The target is a PaaI family thioesterase from Pseudomonadota.

Target sequence: ARRDAGAAGLCTAGGILHGGAYMAFADTLGAVGTVMSLAKGQSTTTTGSSTKFIRGAPVGSTVTGHSVALHRGRRTHVWQTEVRNAEGKLCAVVTQTQLVMGAA

Starting minibinder sequence: QERITIDASMPAITTMKINAGTAQFYIPLPASYDEEVFERIAKILEEAAKKYRFTAEMTEEPVEVISPKNGKLIPARVLYVTWKQ

Structure prediction before any mutation:
């Protein structure tokens, strides 16, 4: 379950956002951010991801993701995304590593 | 002009709307990037879609969005990501 957060979701039935959506949200932000930083001809792949689920978000609500690159090296970018609800409370924290491949 | 910081410029655009059984969010991508960048993003998202059971679609035509970096309107292609339960 912890390695497959998308399988059944970590949220309860009845309108709580499933953990897979948080992971998709954060992973997309980090991958896009990495690609937009790459030189022409380079590529990236995710080599690690860690998610801490803290709070669910009910149906009808809005969450906001704030992604920050913790590290941007020649071979590795590390992203952290904090997902917060409308009250500013932390719902999830995702950290992911993007491997950079190819010649600059 | 196009040296925007993704980590600084995305939070206001990365709001996710939660509906019964789905969630959708969108990411504007500055249109000034080469088409190859957009193709690489699309390819990465195709691979990730199987892992997270989402669909992703990117607009073919740019629209104007407000840059969070400087508040100016810039042309952007919008990436829509829809996650389904």
């Amino acid at each position: 379950a912890r390695r497959d957060a998308g399988a059944a979701g970590l949220c309860t039935a009845g309108g709580i956002l499933h953990g897979g959506a948080y992971m998709a949200f954060a992973d997309t932000l980090g991958a896009v951010g990495t690609v937009m930083s790459l030189a022409k001809g380079q590529s990236t792949t995710t080599t690690g991801s860690s998610t801490k689920f803290i709070r669910g978000a009910p149906v009808g609500s809005t969450v906001t993701g704030h992604s920050v690159a913790l590290h941007r090296g020649r071979r590795t970018h590390v992203w952290q995304t904090e997902v917060r609800n409308a009250e500013g409370k932390l719902c999830a924290v995702v950290t992911q590593t993007q491997l950079v491949m190819g010649a600059a | 002009q196009e040296r925007i910081t993704i980590d600084a410029s995305m939070p206001a655009i990365t709001t996710m709307k939660i509906n019964a059984g789905t969630a959708q969010f969108y990411i504007p991508l500055p249109a000034s990037y080469d088409e190859e960048v957009f193709e690489r993003i699309a390819k990465i998202l195709e691979e990730a879609a199987k892992k997270y059971r989402f669909t992703a679609e990117m607009t073919e035509e740019p629209v104007e969005v407000i840059s969070p970096k400087n508040g100016k309107l810039i042309p952007a292609r919008v990436l829509y990501v829809t996650w389904k339960q």

Nothing was measured in the laboratory; every structure and every effect on binding is a model's prediction.

## Mutant 1: position 15

The binder was altered by Thr15→Val, in its first strand, and its predicted grip on the target stayed about as it was. Valine keeps threonine's branched shape but replaces the hydroxyl with a methyl group. Neither version could be placed reliably on the target, so there were no contacts to compare. The starting design remained the running best.

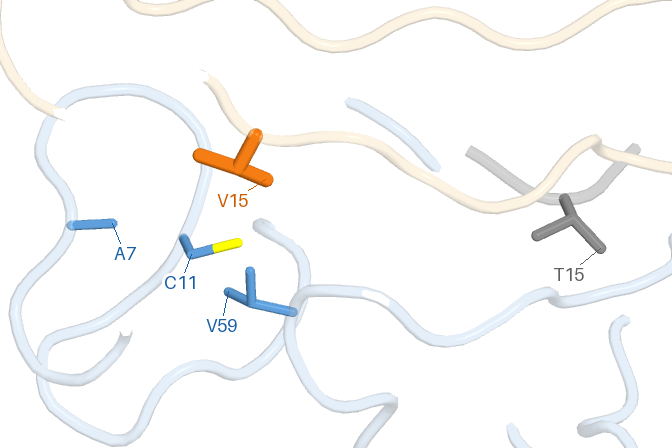
Thr15→Val near target Ala7, Cys11 and Val59, with the old binder laid onto the new pose (old side chain gray, new one orange, target residues blue). Throughout, dashed lines are the polar contacts of just the one model drawn; the text goes by what most predictions agree on, which may be fewer bonds.

## Mutant 2: positions 25 and 33

When Phe25→Leu and Tyr33→Phe were made in the binder, the target was predicted to be held about equally well. The first change removed an aromatic ring from the second strand, and the other removed a hydroxyl from a loop. The binder's placement remained uncertain, and neither change was kept.

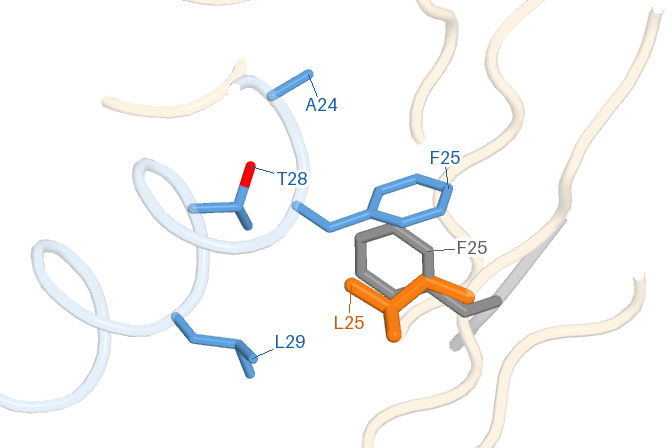
Binder Phe25→Leu, shown with target Ala24, Phe25, Thr28 and Leu29.

## Mutant 3: position 83

The Trp83→Leu mutation, in the binder's fourth strand, greatly boosted predicted affinity. The binder now settled into a well-defined position, although Leu83 only grazed Ala24 on the target's helix. So light a contact hardly explains the gain. More plausibly, the bulky indole had obstructed docking or disturbed the binder's own packing. This mutant became the running best.

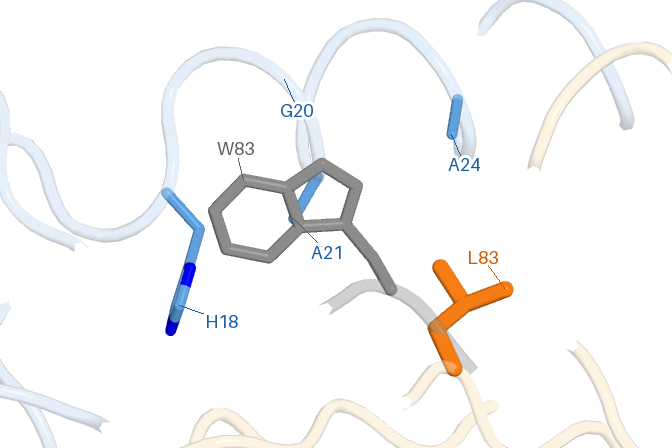
Trp83→Leu beside target His18, Gly20, Ala21 and Ala24.

## Mutant 4: position 51

With Lys51→Arg in place on the binder's helix, the target was engaged better in the model than by the running best. Both side chains formed a salt bridge with target Asp27, but arginine's flat guanidinium group may suit that carboxylate better. Binder Leu45 also came to rest against target Thr28. The change was carried forward.

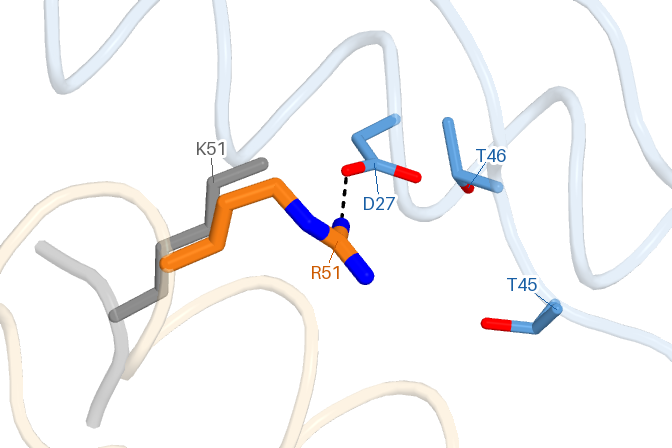
Lys51→Arg with target Asp27, Thr45 and Thr46.

## Mutant 5: positions 15 and 17

The binder's first strand was altered by Thr15→Ala and Lys17→Arg, leaving its computed grip much the same. Thr15 had lain against target Thr62 and Thr64, whereas the smaller alanine only brushed these and target Phe25 and Val63. Lysine and arginine both made glancing contact around target Ser61 and Thr62. These positions seemed tolerant, and the running best stood.

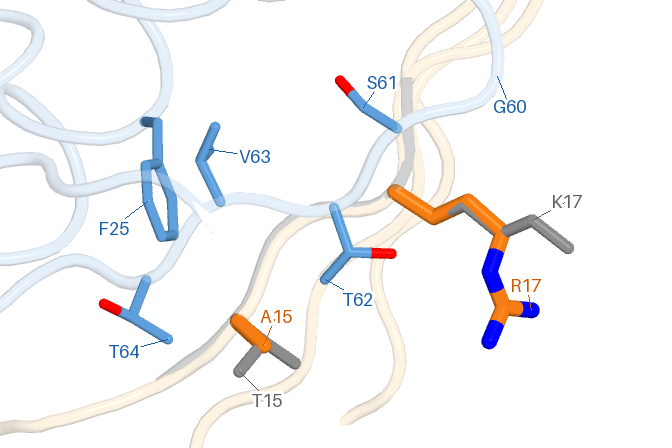
Thr15→Ala and Lys17→Arg with target Phe25 and Gly60 through Thr64.

## Mutant 6: position 54

When Phe54→Leu was introduced in a binder loop, the target was expected to be held about as tightly as before. The ring had covered target Gly20, Ala21 and Ala24, while leucine met target Leu10 and Ala21. Binder Ile18 gained contact with target Leu17, and binder Met16 left target Ala21. Hydrophobic contact was apparently just redistributed, and Phe54 was retained.

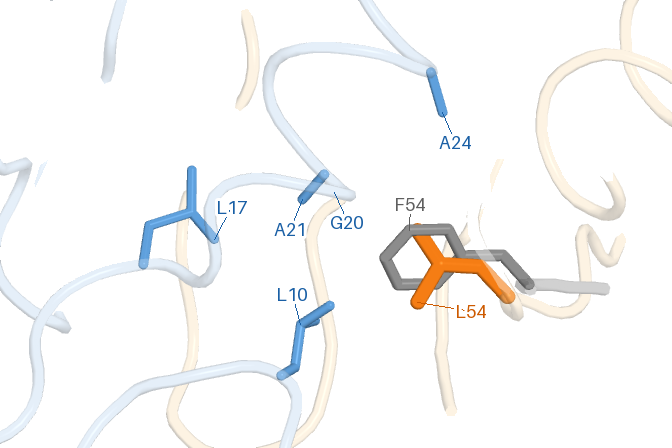
Phe54→Leu among target Leu10, Leu17, Gly20, Ala21 and Ala24.

## Mutant 7: positions 11 and 44

The binder mutations Pro11→Asn and Ile44→Val together raised predicted affinity. In the first strand, proline had leaned on target Val32, whereas asparagine lay against target His66 and hydrogen-bonded to it. In the helix, the shorter valine kept contact with target Ala31 and Val35 but no longer reached target Thr44.

New hydrogen bonds joined the backbone of binder Ser9 to target Arg72, binder Arg40 to the backbone of target Ala39, and binder Glu47 to target Thr45, while binder Ile18 drew away from target Val63. Removing proline may have relaxed the strand, but neither change was tested alone. Both entered the running best.

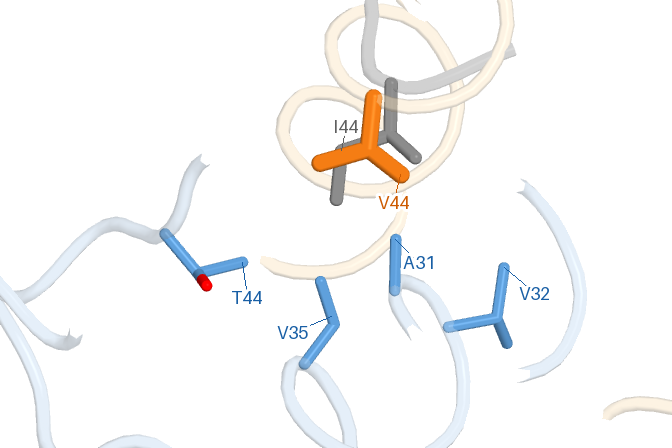
Ile44→Val with target Ala31, Val32, Val35 and Thr44.

## Mutant 8: position 12

With Ala12→Val in the binder's first strand, the target was predicted to be engaged about as well as by the running best. The backbone hydrogen bond to target Ser67 persisted, and valine added contact with target Leu29. Binder Met10 and Ile18 also met target Arg72 and Val63, respectively. Losses may have offset these gains, as binder Ser9, Tyr33 and Leu45 let go of target Arg72, Met36 and Thr28, respectively. The running best was unchanged.

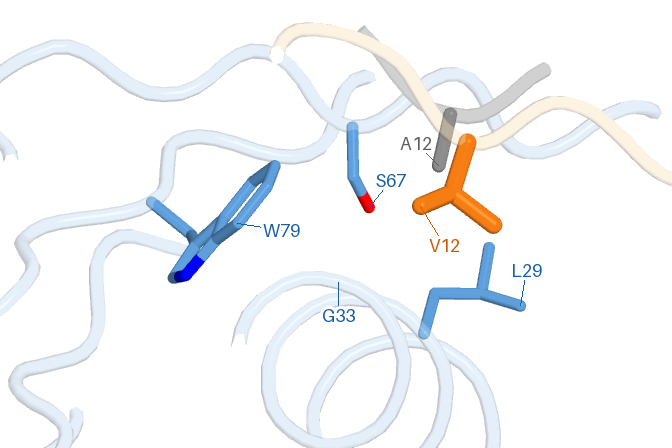
Ala12→Val with target Leu29, Gly33, Ser67 and Trp79.

## Mutant 9: positions 7 and 83

The binder was altered by Asp7→Glu and Leu83→Tyr, and its modelled grip loosened sharply. Asp7, in a loop, had no lasting partner, and glutamate merely grazed target Met36. Tyrosine pressed more fully on target Ala24 than leucine had, and binder Tyr52 gained a hydrogen bond to target Asp27.

However, binder Ser9, Thr15 and Lys17 lost their respective contacts with target Arg72, Thr64 and Gly60. Given the earlier result with tryptophan, a ring at position 83 was the likelier cause, though it was not isolated. Both changes were discarded.

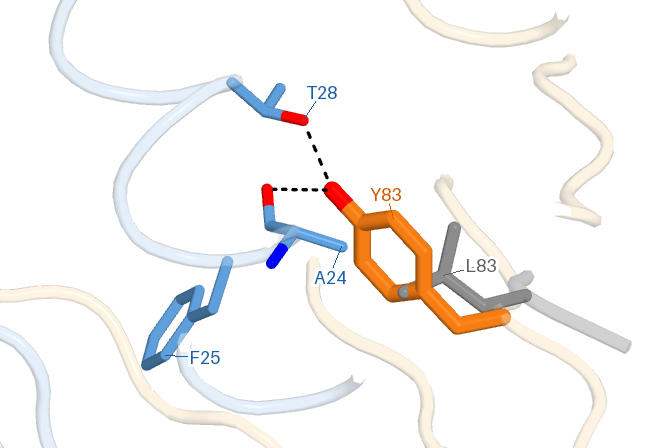
Leu83→Tyr beside target Ala24, Phe25 and Thr28.

## Mutant 10: position 8

When Ala8→Lys was made in a binder loop, the model had the target held about equally tightly. Alanine had nestled against target Met36 and hydrogen-bonded through its backbone to target Arg72. Lysine only skimmed both, and binder Ser9 lost its bond to the same arginine. These loop contacts appeared dispensable, but with nothing gained, Ala8 stayed.

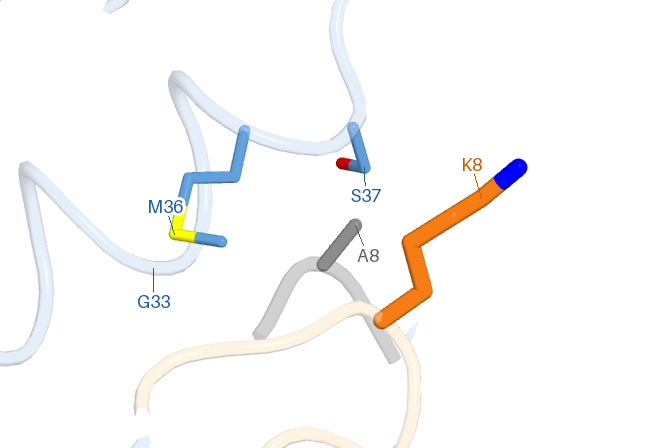
Ala8→Lys near target Gly33, Met36 and Ser37.

## Mutant 11: positions 12 and 40

The binder mutations Ala12→Val and Arg40→Met boosted computed affinity. Val12 kept the backbone bond to target Ser67 and fitted against target Leu29 and Trp79. In the helix, Met40 gave up arginine's hydrogen bonds to the backbone of target Ala39 and Gln42, kept contact with target Val35 and Leu38, and added target Ser43. Binder Met10, Ile18 and Leu29 gained target Ala69, Val63 and Met36, respectively, while binder Ile41 left target Val32.

Since Val12 alone had made little difference, the gain pointed to Met40, by itself or together with valine. An uncharged chain may better suit this greasy patch. Both changes were carried forward.

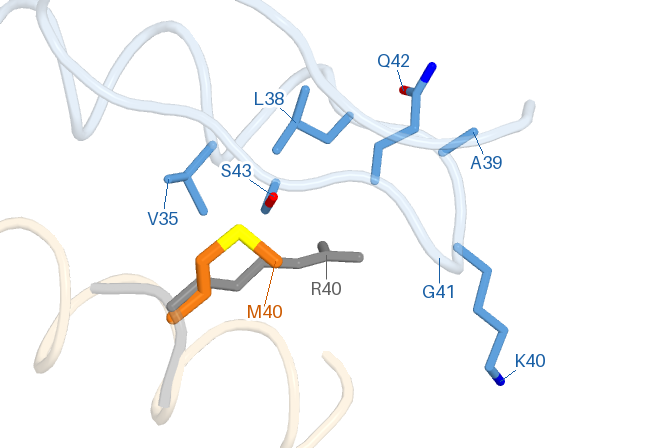
Arg40→Met with target Val35 and Leu38 through Ser43.

## Mutant 12: positions 12 and 18

With Val12→Tyr and Ile18→Trp in the binder's first strand, the target was predicted to be engaged far worse than by the running best. The binder shifted, and Tyr12 lay against target Cys11, Leu17 and Val59 instead of Leu29, Ser67 and Trp79. Ile18 had made backbone bonds to target Gly60 and Ser61 and touched target Val63, but tryptophan found no stable partner. One or both rings were probably too large to let the strands pair as before. Neither was kept.

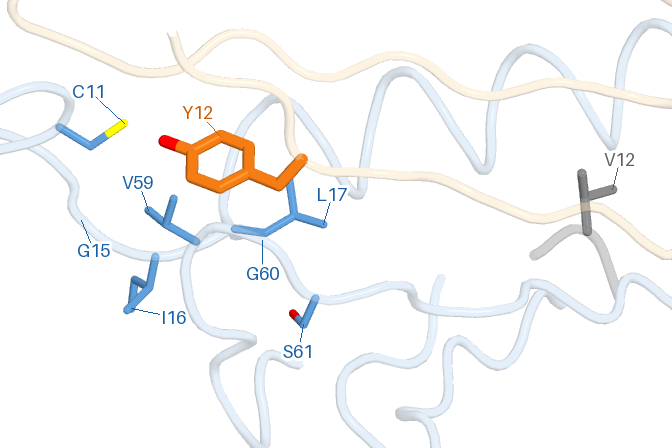
Val12→Tyr near target Cys11, Leu17 and Val59, with the old binder laid onto the new pose.

## Mutant 13: position 40

The binder's helix was altered by Met40→Leu, and its expected grip remained about the same. Leucine preserved contact with target Val35 and Ser43 but not Leu38, and binder Glu47 lost its hydrogen bond to target Thr45. Hydrophobic character seemed to matter more here than exact shape. The running best kept methionine.

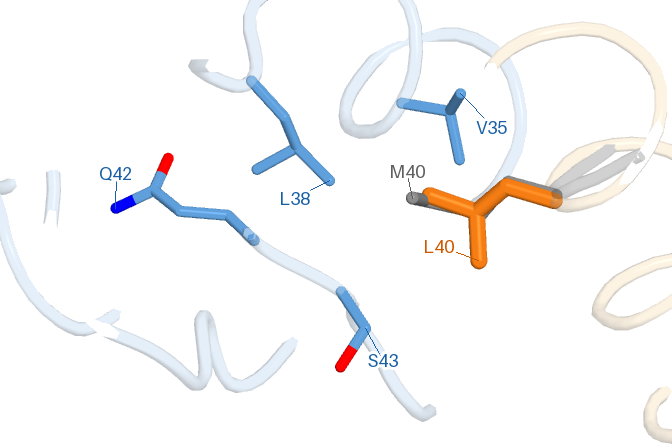
Met40→Leu with target Val35, Leu38, Gln42 and Ser43.

## Mutant 14: positions 45 and 83

When the binder received Leu45→Phe and Leu83→His, the target was predicted to be held much more weakly. Phe45, in the helix, kept leucine's contact with target Thr28 and added target Val32. His83 sat against target Gly20 and Ala21 rather than brushing Ala24.

The binder shifted, bringing its Glu36 against target Lys40, while its Val12, Thr15 and Lys17 parted from target Trp79, Thr62 and Gly60, respectively. Either ring could have levered the first strand out of place, although the result fitted the poor showing of other aromatics at position 83. Both changes were dropped.

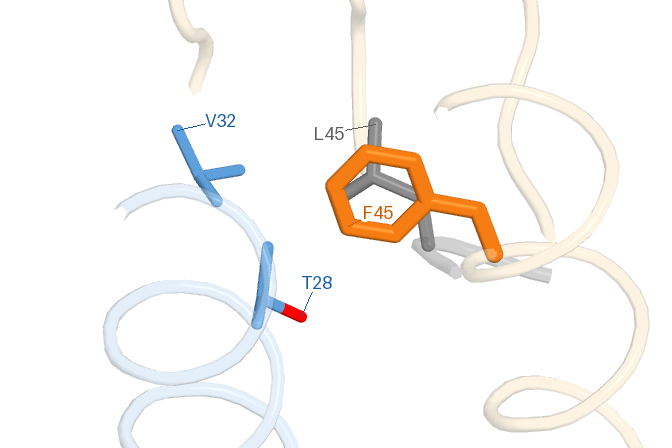
Leu45→Phe with target Thr28 and Val32.

## Mutant 15: positions 7 and 45

The binder mutations Asp7→Arg and Leu45→Ile improved predicted affinity. Aspartate had brushed target Met36, whereas arginine made no lasting contact, and isoleucine rested on target Thr28 just as leucine had. Binder Arg51 gained a hydrogen bond to target Thr46, but binder Met10 left target Ala69, and binder Leu29 and Tyr33 left target Met36. These contacts did not clearly explain the gain, and neither change could be credited alone. The pair joined the running best.

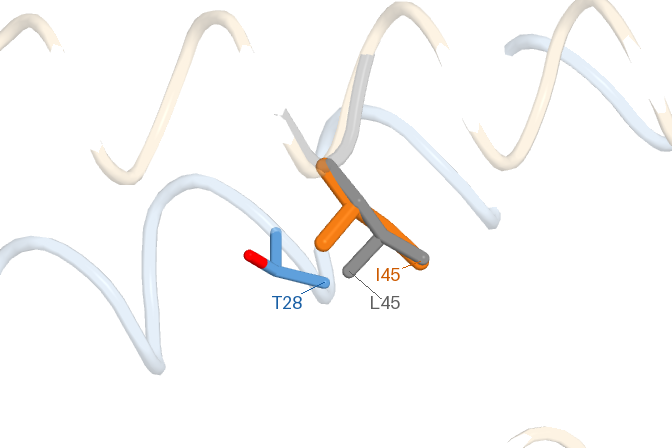
Leu45→Ile beside target Thr28.

## Mutant 16: position 19

With Asn19→Gly in the binder's first strand, the target was engaged in the model about as well as by the running best. Both residues made only faint contact with target Val59, suggesting that the side chain contributed little. Asn19 was retained.

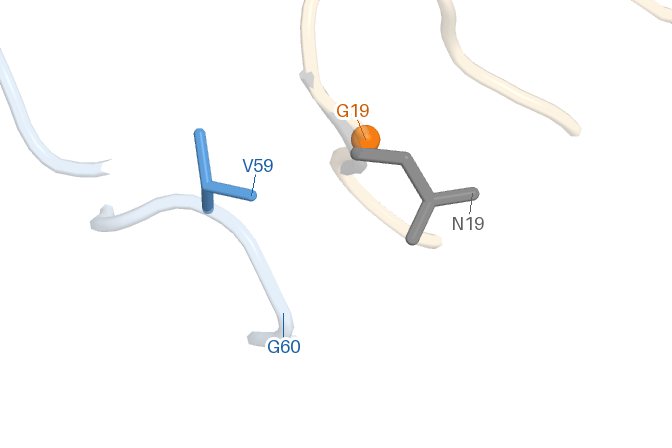
Asn19→Gly near target Val59 and Gly60.

## What the predictions favor

The best design overall was mutant 15, predicted to bind far better than the start and with a confidently modelled interface. It carried Asp7→Arg, Pro11→Asn, Ala12→Val, Arg40→Met, Ile44→Val, Leu45→Ile, Lys51→Arg and Trp83→Leu.

Final sequence: QERITIRASMNVITTMKINAGTAQFYIPLPASYDEEVFEMIAKVIEEAAKRYRFTAEMTEEPVEVISPKNGKLIPARVLYVTLKQ

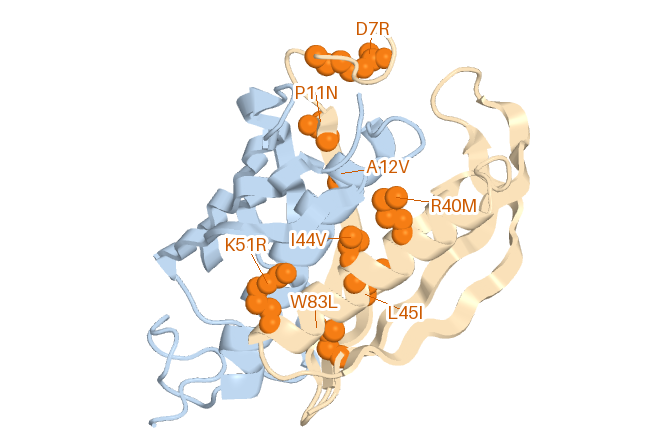
The whole final complex, with the target pale blue, the binder pale orange and side chains that differ from the start as orange spheres.

The predictions favor a binder whose first strand pairs with the target's strand from Gly60 to Ser67, through backbone bonds from binder Val12, Thr14, Met16 and Ile18. Modest, mostly nonpolar side chains suit these positions, which meet target Phe25, Leu29 and Val63. Binder Asn11 and Ile13 lie against target His66, and binder Met10 reaches target Met36, Arg72 and Trp79.

They also favor a hydrophobic face against the target's helix. On the binder, this means methionine or leucine at 40 and branched aliphatic residues at 41, 44 and 45, supported by Phe25, Ile27, Ala48, Tyr52 and Phe54. Arginine is preferred at binder position 51, where it pairs with target Asp27 and hydrogen-bonds to target Thr46.

The main thing to avoid is an aromatic ring at binder position 83, where leucine is favored. Rings at binder positions 12, 18 and 45 are also suspect, although each was tried only alongside another change. In these models, extra local contact from large side chains did not pay when the first strand lost its fit.